Researcher: How does a small helical protein grip a surface where acidic side chains sit beside greasy patches and an exposed loop backbone? That is the problem posed by this HNH nuclease domain-containing protein from Rhodobacterales.

The target is: MEWLPADMSDTSAEWWLDTFDNHAEALEQKVQSYLSQARVTSQGCRELGTQQCPARVQWRGQRMRVYQLIAWAEAGQVPLPKTVVRHLCNNRACINQQHLAIGTLAQNLFDQRQKRSDEINLNWTHR

The starting binder is: SREEELREVYRRARQALREGRKEEALRIFREFFERNGWGEAFREVEEDLDRYFEDADRAGPGNPELRKRLRNQFMIKQQQRVNDLIAAQ

Co-folded model of the target and the binder:
């Protein structure tokens, strides 16, 4: 199969690959810093910013919500078309990685029909 | 878990590619695909990996940015393939 540079990557994906390869320590430090700044709620959420205005980060030319930074950092994967970060706790201010899930729209609908009750723990618990 | 396995597989594969270790990269993907019942799909990964190394060799050591871009494109494609395989289950 032959293809040309015109099918070039999502710059967000290449940014994440560069981040994983060349800035992994700084990424870990940023993640831990945000987690330490978050307010812990009685439901175990870690809130940064508000639900109307979740915390933002701008780093090395990319801008995103802090919950997106944390979710992708923990997954060790890069954003691809049709992937989304979802809050399993329904709290948009939450940055707790155990409350975040990554999936495609189609996979998220399929997974919601799955019979497994502990999908959150399997996806995001670092087990 | 699947997520921990994916993170480690991708990390190890990227390292093998940066170091030019083709057989190690093949082994990493083969073992992962076979463990997940995706052995048929591994042949496409093998074809992509062969093409990556051919293109990287053609680019030569004097083109580190092109070699990095080729490596990134390969990894993005494999992550998409894996995501599609998971979605099909």
């Amino acid at each position: 199969m032959e293809w040309l540079p015109a099918d070039m990557s999502d710059t967000s994906a290449e940014w994440w690959l560069d981040t994983f390869d060349n800035h992994a320590e700084a990424l870990e430090q940023k993640v831990q810093s945000y987690l330490s700044q978050a307010r812990v709620t009685s439901q175990g959420c870690r809130e940064l910013g508000t639900q109307q205005c979740p915390a933002r980060v701008q780093w090395r030319g990319q801008r995103m919500r802090v919950y997106q930074l944390i979710a992708w950092a923990e997954a060790g994967q890069v954003p691809l078309p049709k992937t989304v970060v979802r809050h399993l706790c329904n709290n948009r201010a939450c940055i707790n990685q155990q409350h975040l899930a990554i999936g495609t729209l189609a996979q998220n609908l399929f997974d919601q029909r799955q019979k497994r009750s502990d999908e959150i723990n399997l996806n995001w618990t670092h087990r | 878990s699947r997520e921990e396995e994916l993170r480690e597989v991708y990390r190890r594969a990227r390292q093998a590619l940066r170091e030019g270790r083709k057989e190690e990269a093949l082994r990493i993907f083969r073992e992962f695909f076979e463990r997940n019942g995706w052995g048929e799909a591994f042949r496409e990964v093998e074809e992509d990996l062969d093409r990556y190394f051919e293109d990287a060799d053609r680019a030569g050591p004097g083109n580190p940015e092109l070699r990095k871009r080729l490596r990134n494109q390969f990894m993005i494609k494999q992550q998409q393939r894996v995501n599609d395989l998971i979605a099909a289950q």

Modeller: Every structure and every effect on binding here is computed by a predictive model, not measured. The binder's first and fourth helices face the target's acidic E14, D18 and D21, its nonpolar A13, L17 and F20, and a helix end and loop running from A73 to P81. Each trial is compared with the template, the best design so far.

Researcher: If R18→M + Q80→N went into the binder, would the complex be more or less stable?

Modeller: Far less stable, by prediction. In helix 1, R18 forms a salt bridge with the target's D21, which neutral methionine cannot do. In helix 4, Q80 rests against the target's L80, and asparagine has less reach. The variant has no reliable placement, so either loss could be responsible.

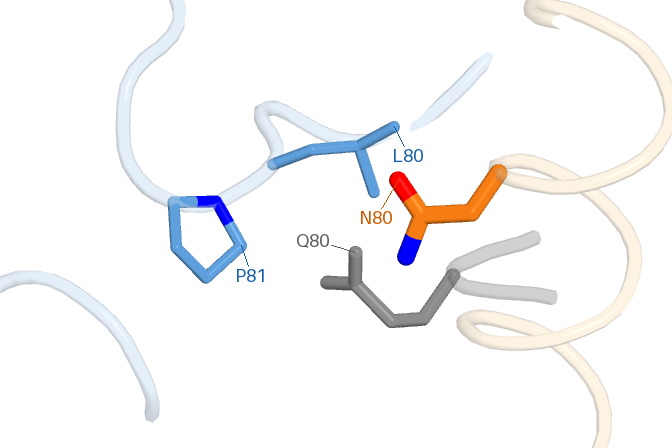
Q80→N beside the target's L80 and P81, with the old side chain gray, the new one orange and target residues blue. These views use one predicted model apiece and draw its polar contacts as dashes; the text goes by what most predictions agree on, which may be fewer bonds.

Researcher: Before I order R51→M + R69→K, does it hurt binding?

Modeller: Yes, predicted binding suffers. R51, in helix 3, has no lasting contact, while R69, in helix 4, meets the target's M8 and pairs with its E14. Lysine keeps that positive charge, and with the variant's position uncertain, the contacts don't explain the decline.

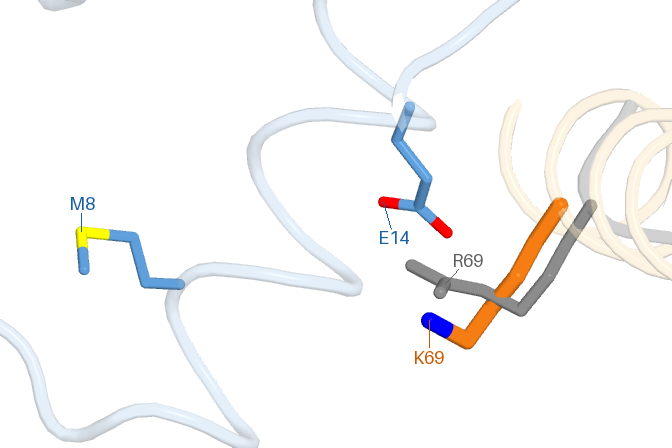
R69→K with the target's M8 and E14.

Researcher: Tighter or looser after L6→V + R7→F?

Modeller: Looser, the model says, with no dependable docking. L6 only grazes the target's Q77, but R7 lies along its A75 and G76 and hydrogen-bonds to the E74 backbone. A phenyl ring cannot donate that bond, making R7→F the likelier culprit.

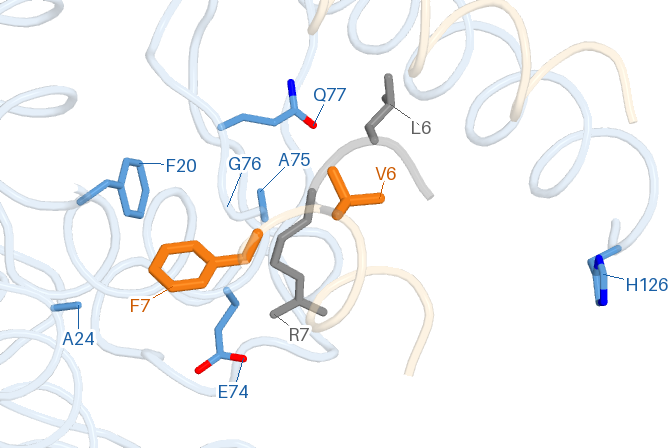
L6→V and R7→F near the target's E74 to Q77.

Researcher: Is E4→D + R51→L a stronger binder than the template, or a weaker one?

Modeller: A weaker one in the prediction, and its placement is doubtful. The pair shortens an acid in helix 1 and removes a charge from helix 3. Neither original residue holds the target steadily, so the contacts offer no reason.

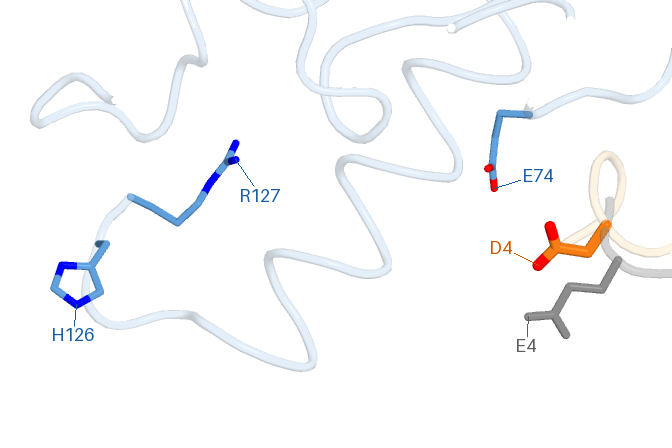
E4→D with the target's E74, H126 and R127.

Researcher: Is binding better after E4→K + R51→F + Q79→D, or not?

Modeller: It's predicted to be much worse, with no settled arrangement. Of these, only Q79 is at the interface, nestling against the target's Q77 and L80 and hydrogen-bonding to the V78 backbone. Aspartate is shorter and lacks the amide's donor group, which may matter, though the other replacements could contribute.

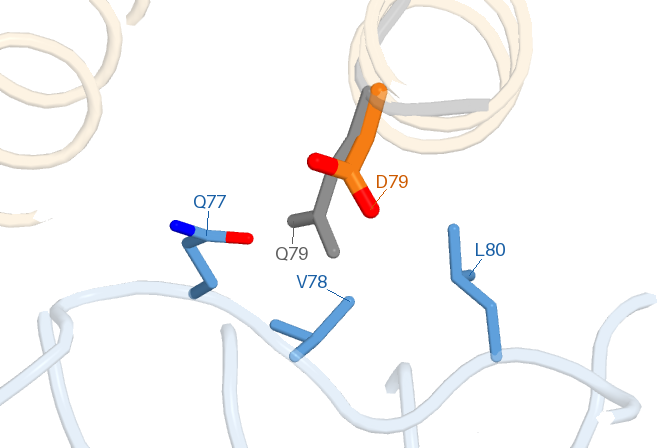
Q79→D, overlaid on the template's pose, with the target's Q77, V78 and L80.

Researcher: Would E4→R + R51→H + Q80→I make the complex more or less stable?

Modeller: Less stable, as modelled. Only Q80 has a steady partner, the target's L80. Branched isoleucine might seem a natural neighbour for leucine, yet no convincing complex emerges. Shape may count for more than greasiness here, but Q80→I isn't tested alone.

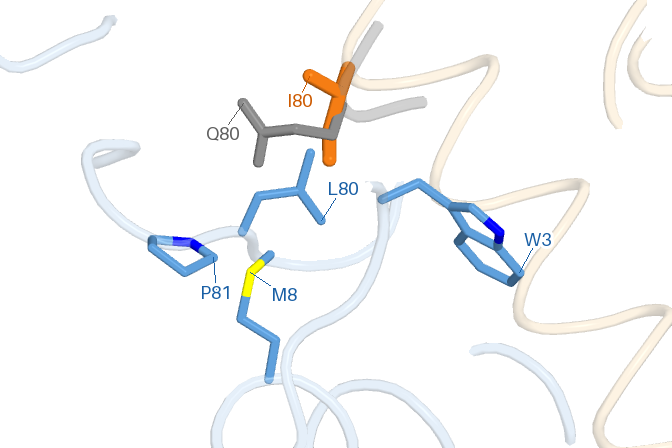
Q80→I among the target's W3, M8, L80 and P81.

Researcher: Does E3→I + I76→M hurt binding?

Modeller: Yes, it is expected to. E3 has no regular partner, whereas I76 in helix 4 covers the target's A13 and L17. Flexible methionine may fill that nonpolar patch less snugly, though the variant docks too uncertainly to tell.

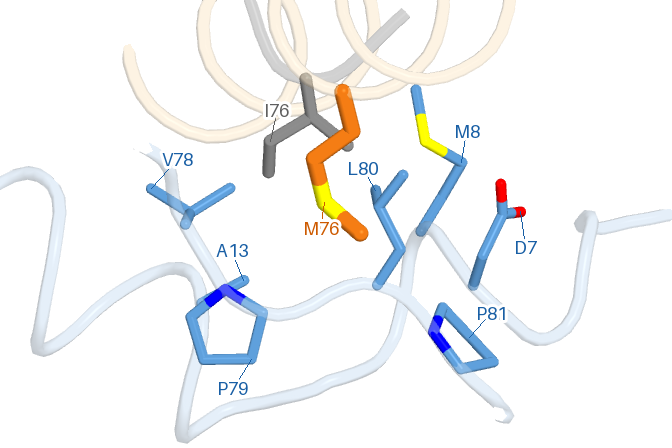
I76→M with target residues including A13, V78 and L80.

Researcher: Tighter or looser with K68→R + A87→L?

Modeller: Neither, really, in the prediction. The binder repositions, and where K68 pairs with the target's D18, arginine pairs with its E14. Near the end of helix 4, leucine reaches the target's T104, a contact alanine lacks. It looks like an even trade, and the template stays.

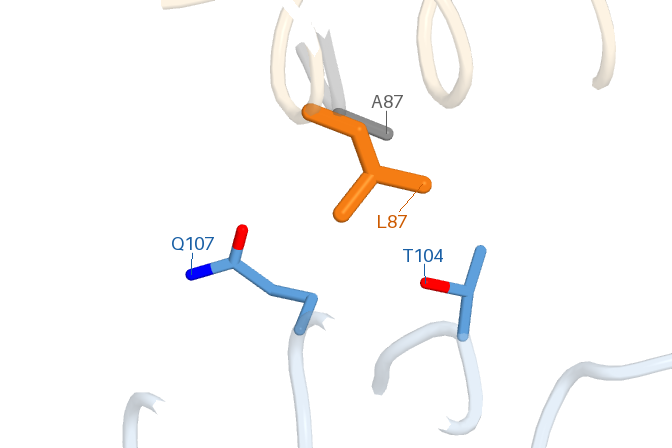
A87→L with the target's T104 and Q107.

Researcher: Which describes E44→D + R51→Q, a stronger binder or a weaker one?

Modeller: A much stronger one, by prediction, and it becomes the template. Both positions lie in helix 3, and neither engages the target consistently before or after. The binder sits differently, suggesting an indirect effect, but the contacts don't explain the gain or assign it to either replacement.

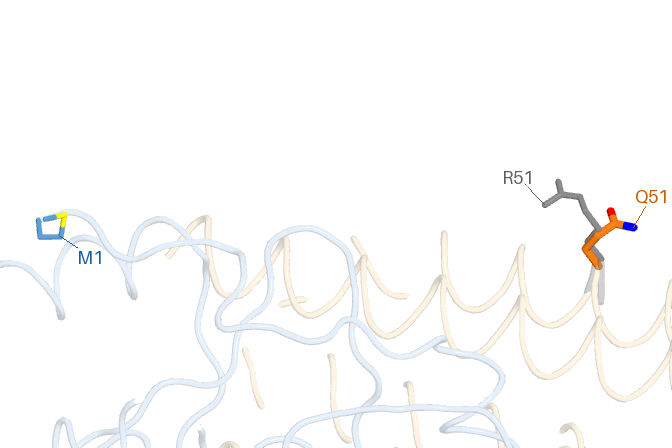
R51→Q with the target's M1.

Researcher: Is binding better after Q15→K + R35→A?

Modeller: No, it's computed to be worse. This adds a positive charge to helix 1 and removes one from helix 2. Neither site, old or new, keeps hold of the target, so the cause isn't apparent.

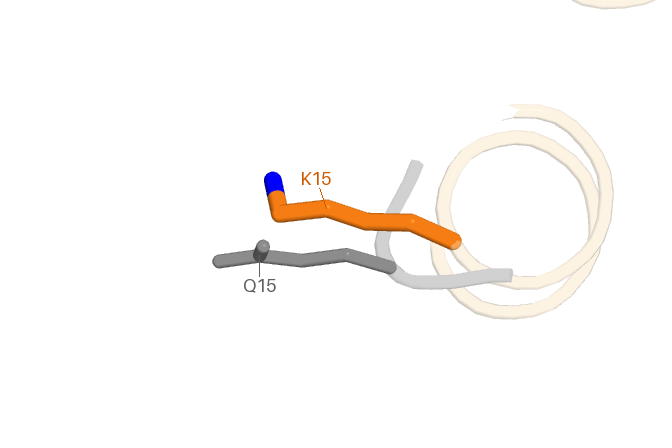
Q15→K, with no target residue close enough to draw.

Researcher: With E3→A + Y10→A, is the complex more or less stable?

Modeller: Much less stable, the model suggests, and it can't place the binder reliably. E3 now brushes the target's A75, and Y10's ring leans on its Q77. Alanine offers little surface, so losing the ring is the more plausible cause.

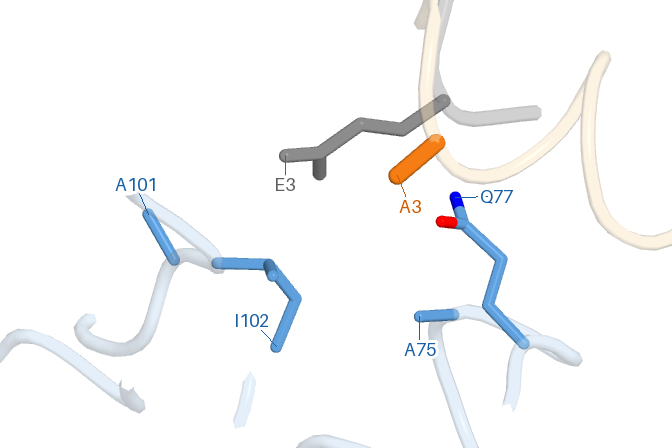
E3→A, overlaid on the template's pose, with the target's A75, Q77, A101 and I102.

Researcher: Before R7→Q + K68→H goes on the order sheet, does it hurt?

Modeller: Yes, predicted binding suffers badly. In this template R7 has a salt bridge with the target's E74 as well as its backbone bond, and K68 pairs with the target's D18. Both replacements are shorter and largely uncharged, which probably explains why no clear complex forms.

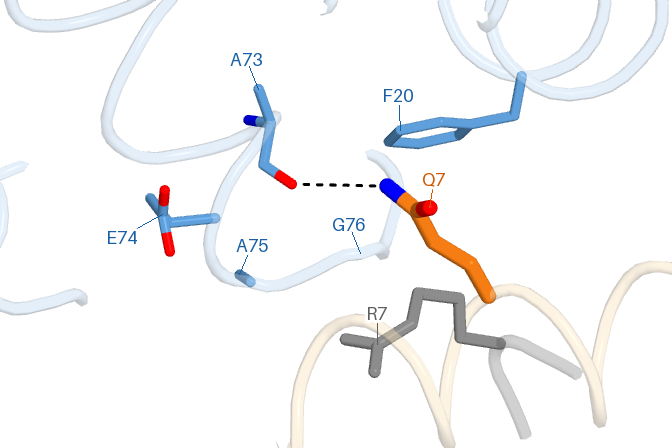
R7→Q with the target's F20 and A73 to G76.

Researcher: Tighter or looser after L6→I + R7→H + K68→V?

Modeller: Far looser in the model, again without a trustworthy placement. L6 is marginal, skimming the target's Q77. Histidine lacks R7's reach toward the target's E74, and valine cannot pair with its D18. The same basic positions are stripped together, so their shares remain unknown.

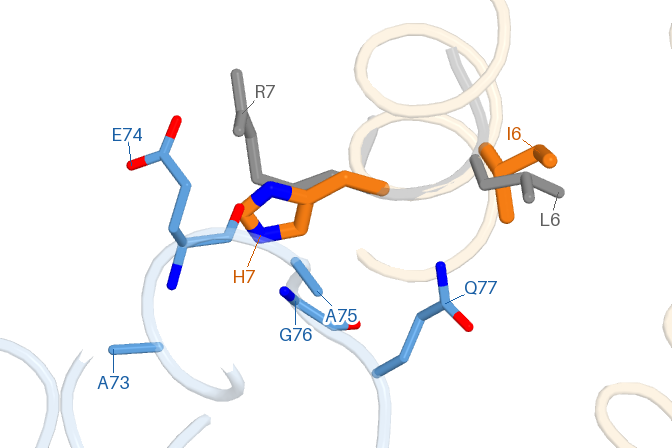
L6→I and R7→H, overlaid on the template's pose, with the target's A73 to Q77.

Researcher: Is E3→H + R14→G + N72→Q stronger or weaker than the template?

Modeller: Far weaker, by prediction, with no firm binding position. R14 lies against the target's F20 and pairs with its D21; glycine can do neither and tends to loosen helices. That is my main suspect, although N72 also lengthens beside the target's E14 and L17, and E3 changes near its A75.

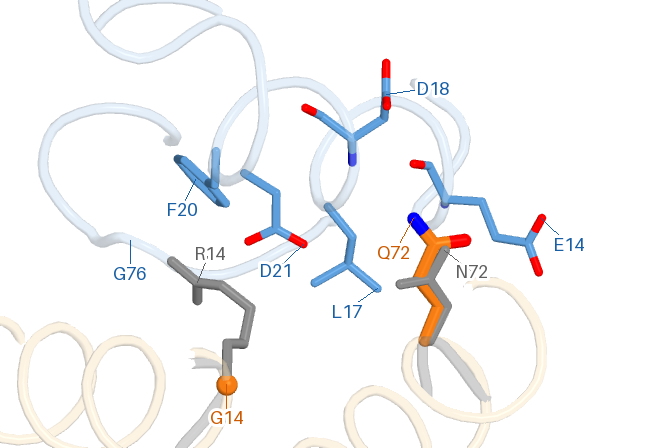
R14→G and N72→Q, overlaid on the template's pose, with target residues including L17, F20 and D21.

Researcher: Is binding better after R18→S + Q79→E, or not?

Modeller: It's modelled as much worse, and the docking is unresolved. Serine cannot replace R18's salt bridge to the target's D21. Glutamate keeps Q79's shape but cannot donate a hydrogen bond to the target's V78 backbone. Either might be costly.

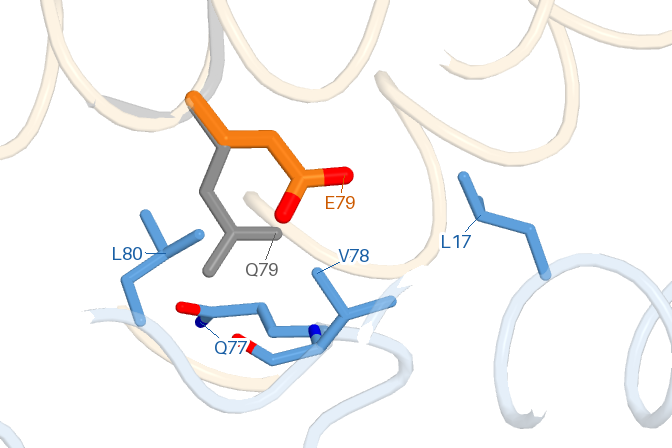
Q79→E, overlaid on the template's pose, with the target's L17, Q77, V78 and L80.

Researcher: Would E3→Q + R7→K + R67→Q leave the complex more or less stable?

Modeller: More stable, by prediction, so this is the new template. The binder shifts, and Q3 settles onto the target's A75, which E3 only brushes. K7 gives up arginine's salt bridge but bonds to the backbones of both A73 and E74 on the target, still lying along A75 and G76. A long, positive donor seems to suit the exposed carbonyls at that helix end. Position 67 stays out of steady contact, and no replacement earns sole credit.

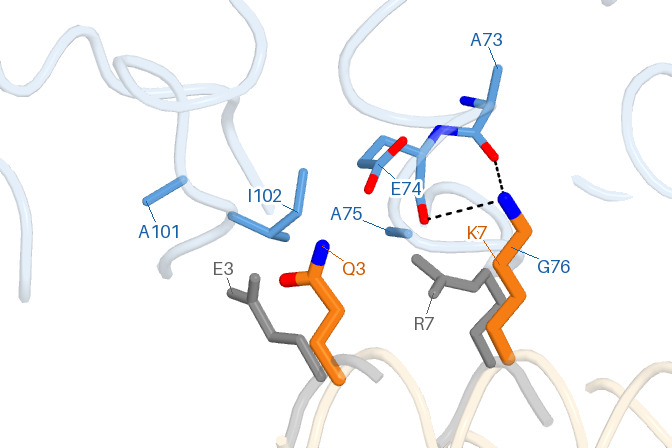
E3→Q and R7→K with the target's A73 to G76, A101 and I102.

Researcher: Does R69→K + N83→T hurt binding?

Modeller: No, it's predicted to help, and both replacements join the template. R69 by now only grazes the target's E14, whereas lysine forms a salt bridge with it. N83 lightly touches the target's Q77 and L80, and threonine only L80. The restored bridge is a plausible reason, but R69→K also appears in the earlier loss with R51→M, so context seems to matter.

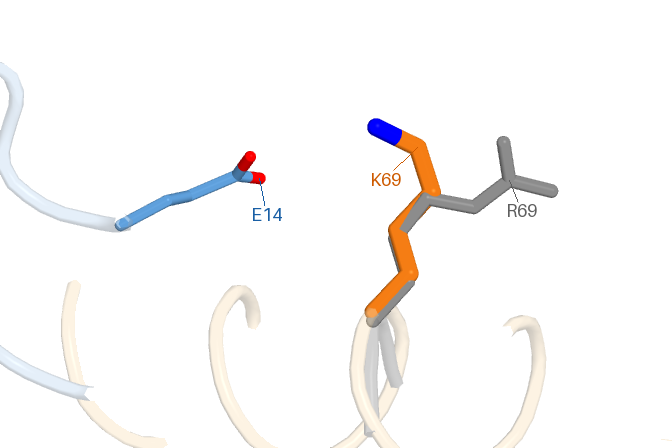
R69→K with the target's E14.

Researcher: Tighter or looser after K7→L + R18→E + K68→E?

Modeller: Far looser, as computed, with no credible docking. Leucine cannot make K7's hydrogen bond to the target's A73 backbone. The glutamates put negative charge where R18 and K68 pair with the target's D21 and D18, presumably turning attraction into repulsion.

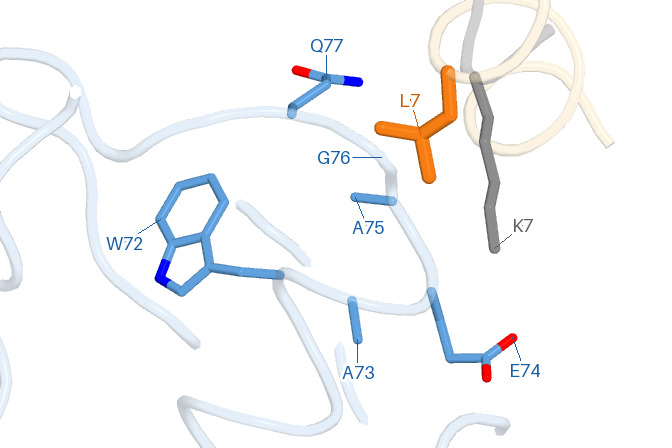
K7→L, overlaid on the template's pose, with the target's W72 to Q77.

Researcher: Is R18→N + N72→A a stronger binder or a weaker one?

Modeller: A much weaker one, the prediction says. Asparagine hardly reaches the target's D21, and position 72 moves from its L17 to its A13 and E14. As the binder slides, R14 and K68 lose their salt bridges and Q3 leaves the target's A75. R14 finds the target's L17 and G76 backbone, and I76 its L80, but these gains apparently don't compensate.

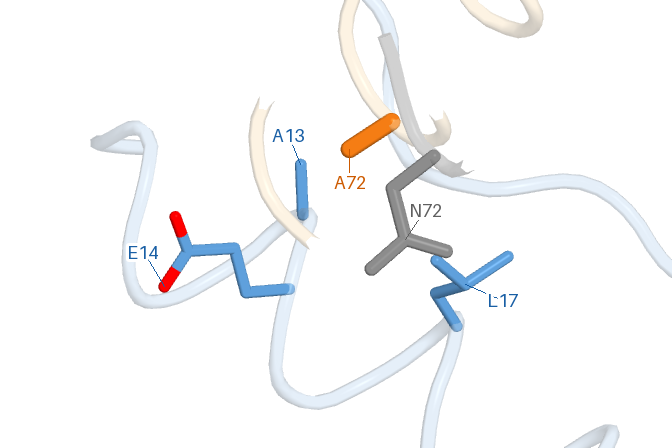
N72→A with the target's A13, E14 and L17.

Researcher: Which design comes out best overall?

Modeller: The one carrying E3→Q + R7→K + E44→D + R51→Q + R67→Q + R69→K + N83→T. Its interface is confidently modelled, and its predicted binding is far better than the starting design's.

Its sequence is: SRQEELKEVYRRARQALREGRKEEALRIFREFFERNGWGEAFRDVEEDLDQYFEDADRAGPGNPELQKKLRNQFMIKQQQRVTDLIAAQ

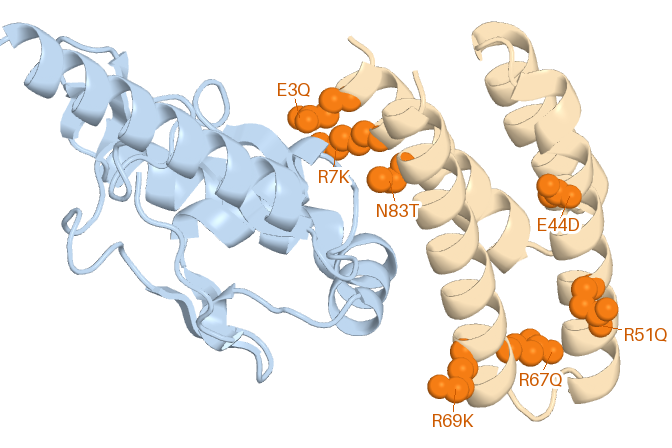
The whole final complex, with the target pale blue, the binder pale orange and side chains that differ from the start as orange spheres.

Researcher: So what does this target want from a binder?

Modeller: The predictions favor long, positive side chains facing its acidic helix: the binder's R14 and R18 for D21, K68 for D18, and K69 for E14. At the end of the target's other helix they favor a basic hydrogen-bond donor at binder position 7, lysine in the best design, with Q3 against A75.

They also favor keeping the close-fitting surfaces: the binder's N72 and I76 over the target's L17 and A13, Y10 against Q77, and Q79 and Q80 along the loop, with Q79's amide bonding to the V78 backbone. D44 and Q51 are worth retaining together, although their benefit is unexplained.

Avoid removing or reversing the charge at binder positions 7, 14, 18 and 68, putting an acid at 79, or trimming 10 and 72 to alanine. Every such variant is predicted to bind worse, though each carries other replacements, so these rules remain inferences.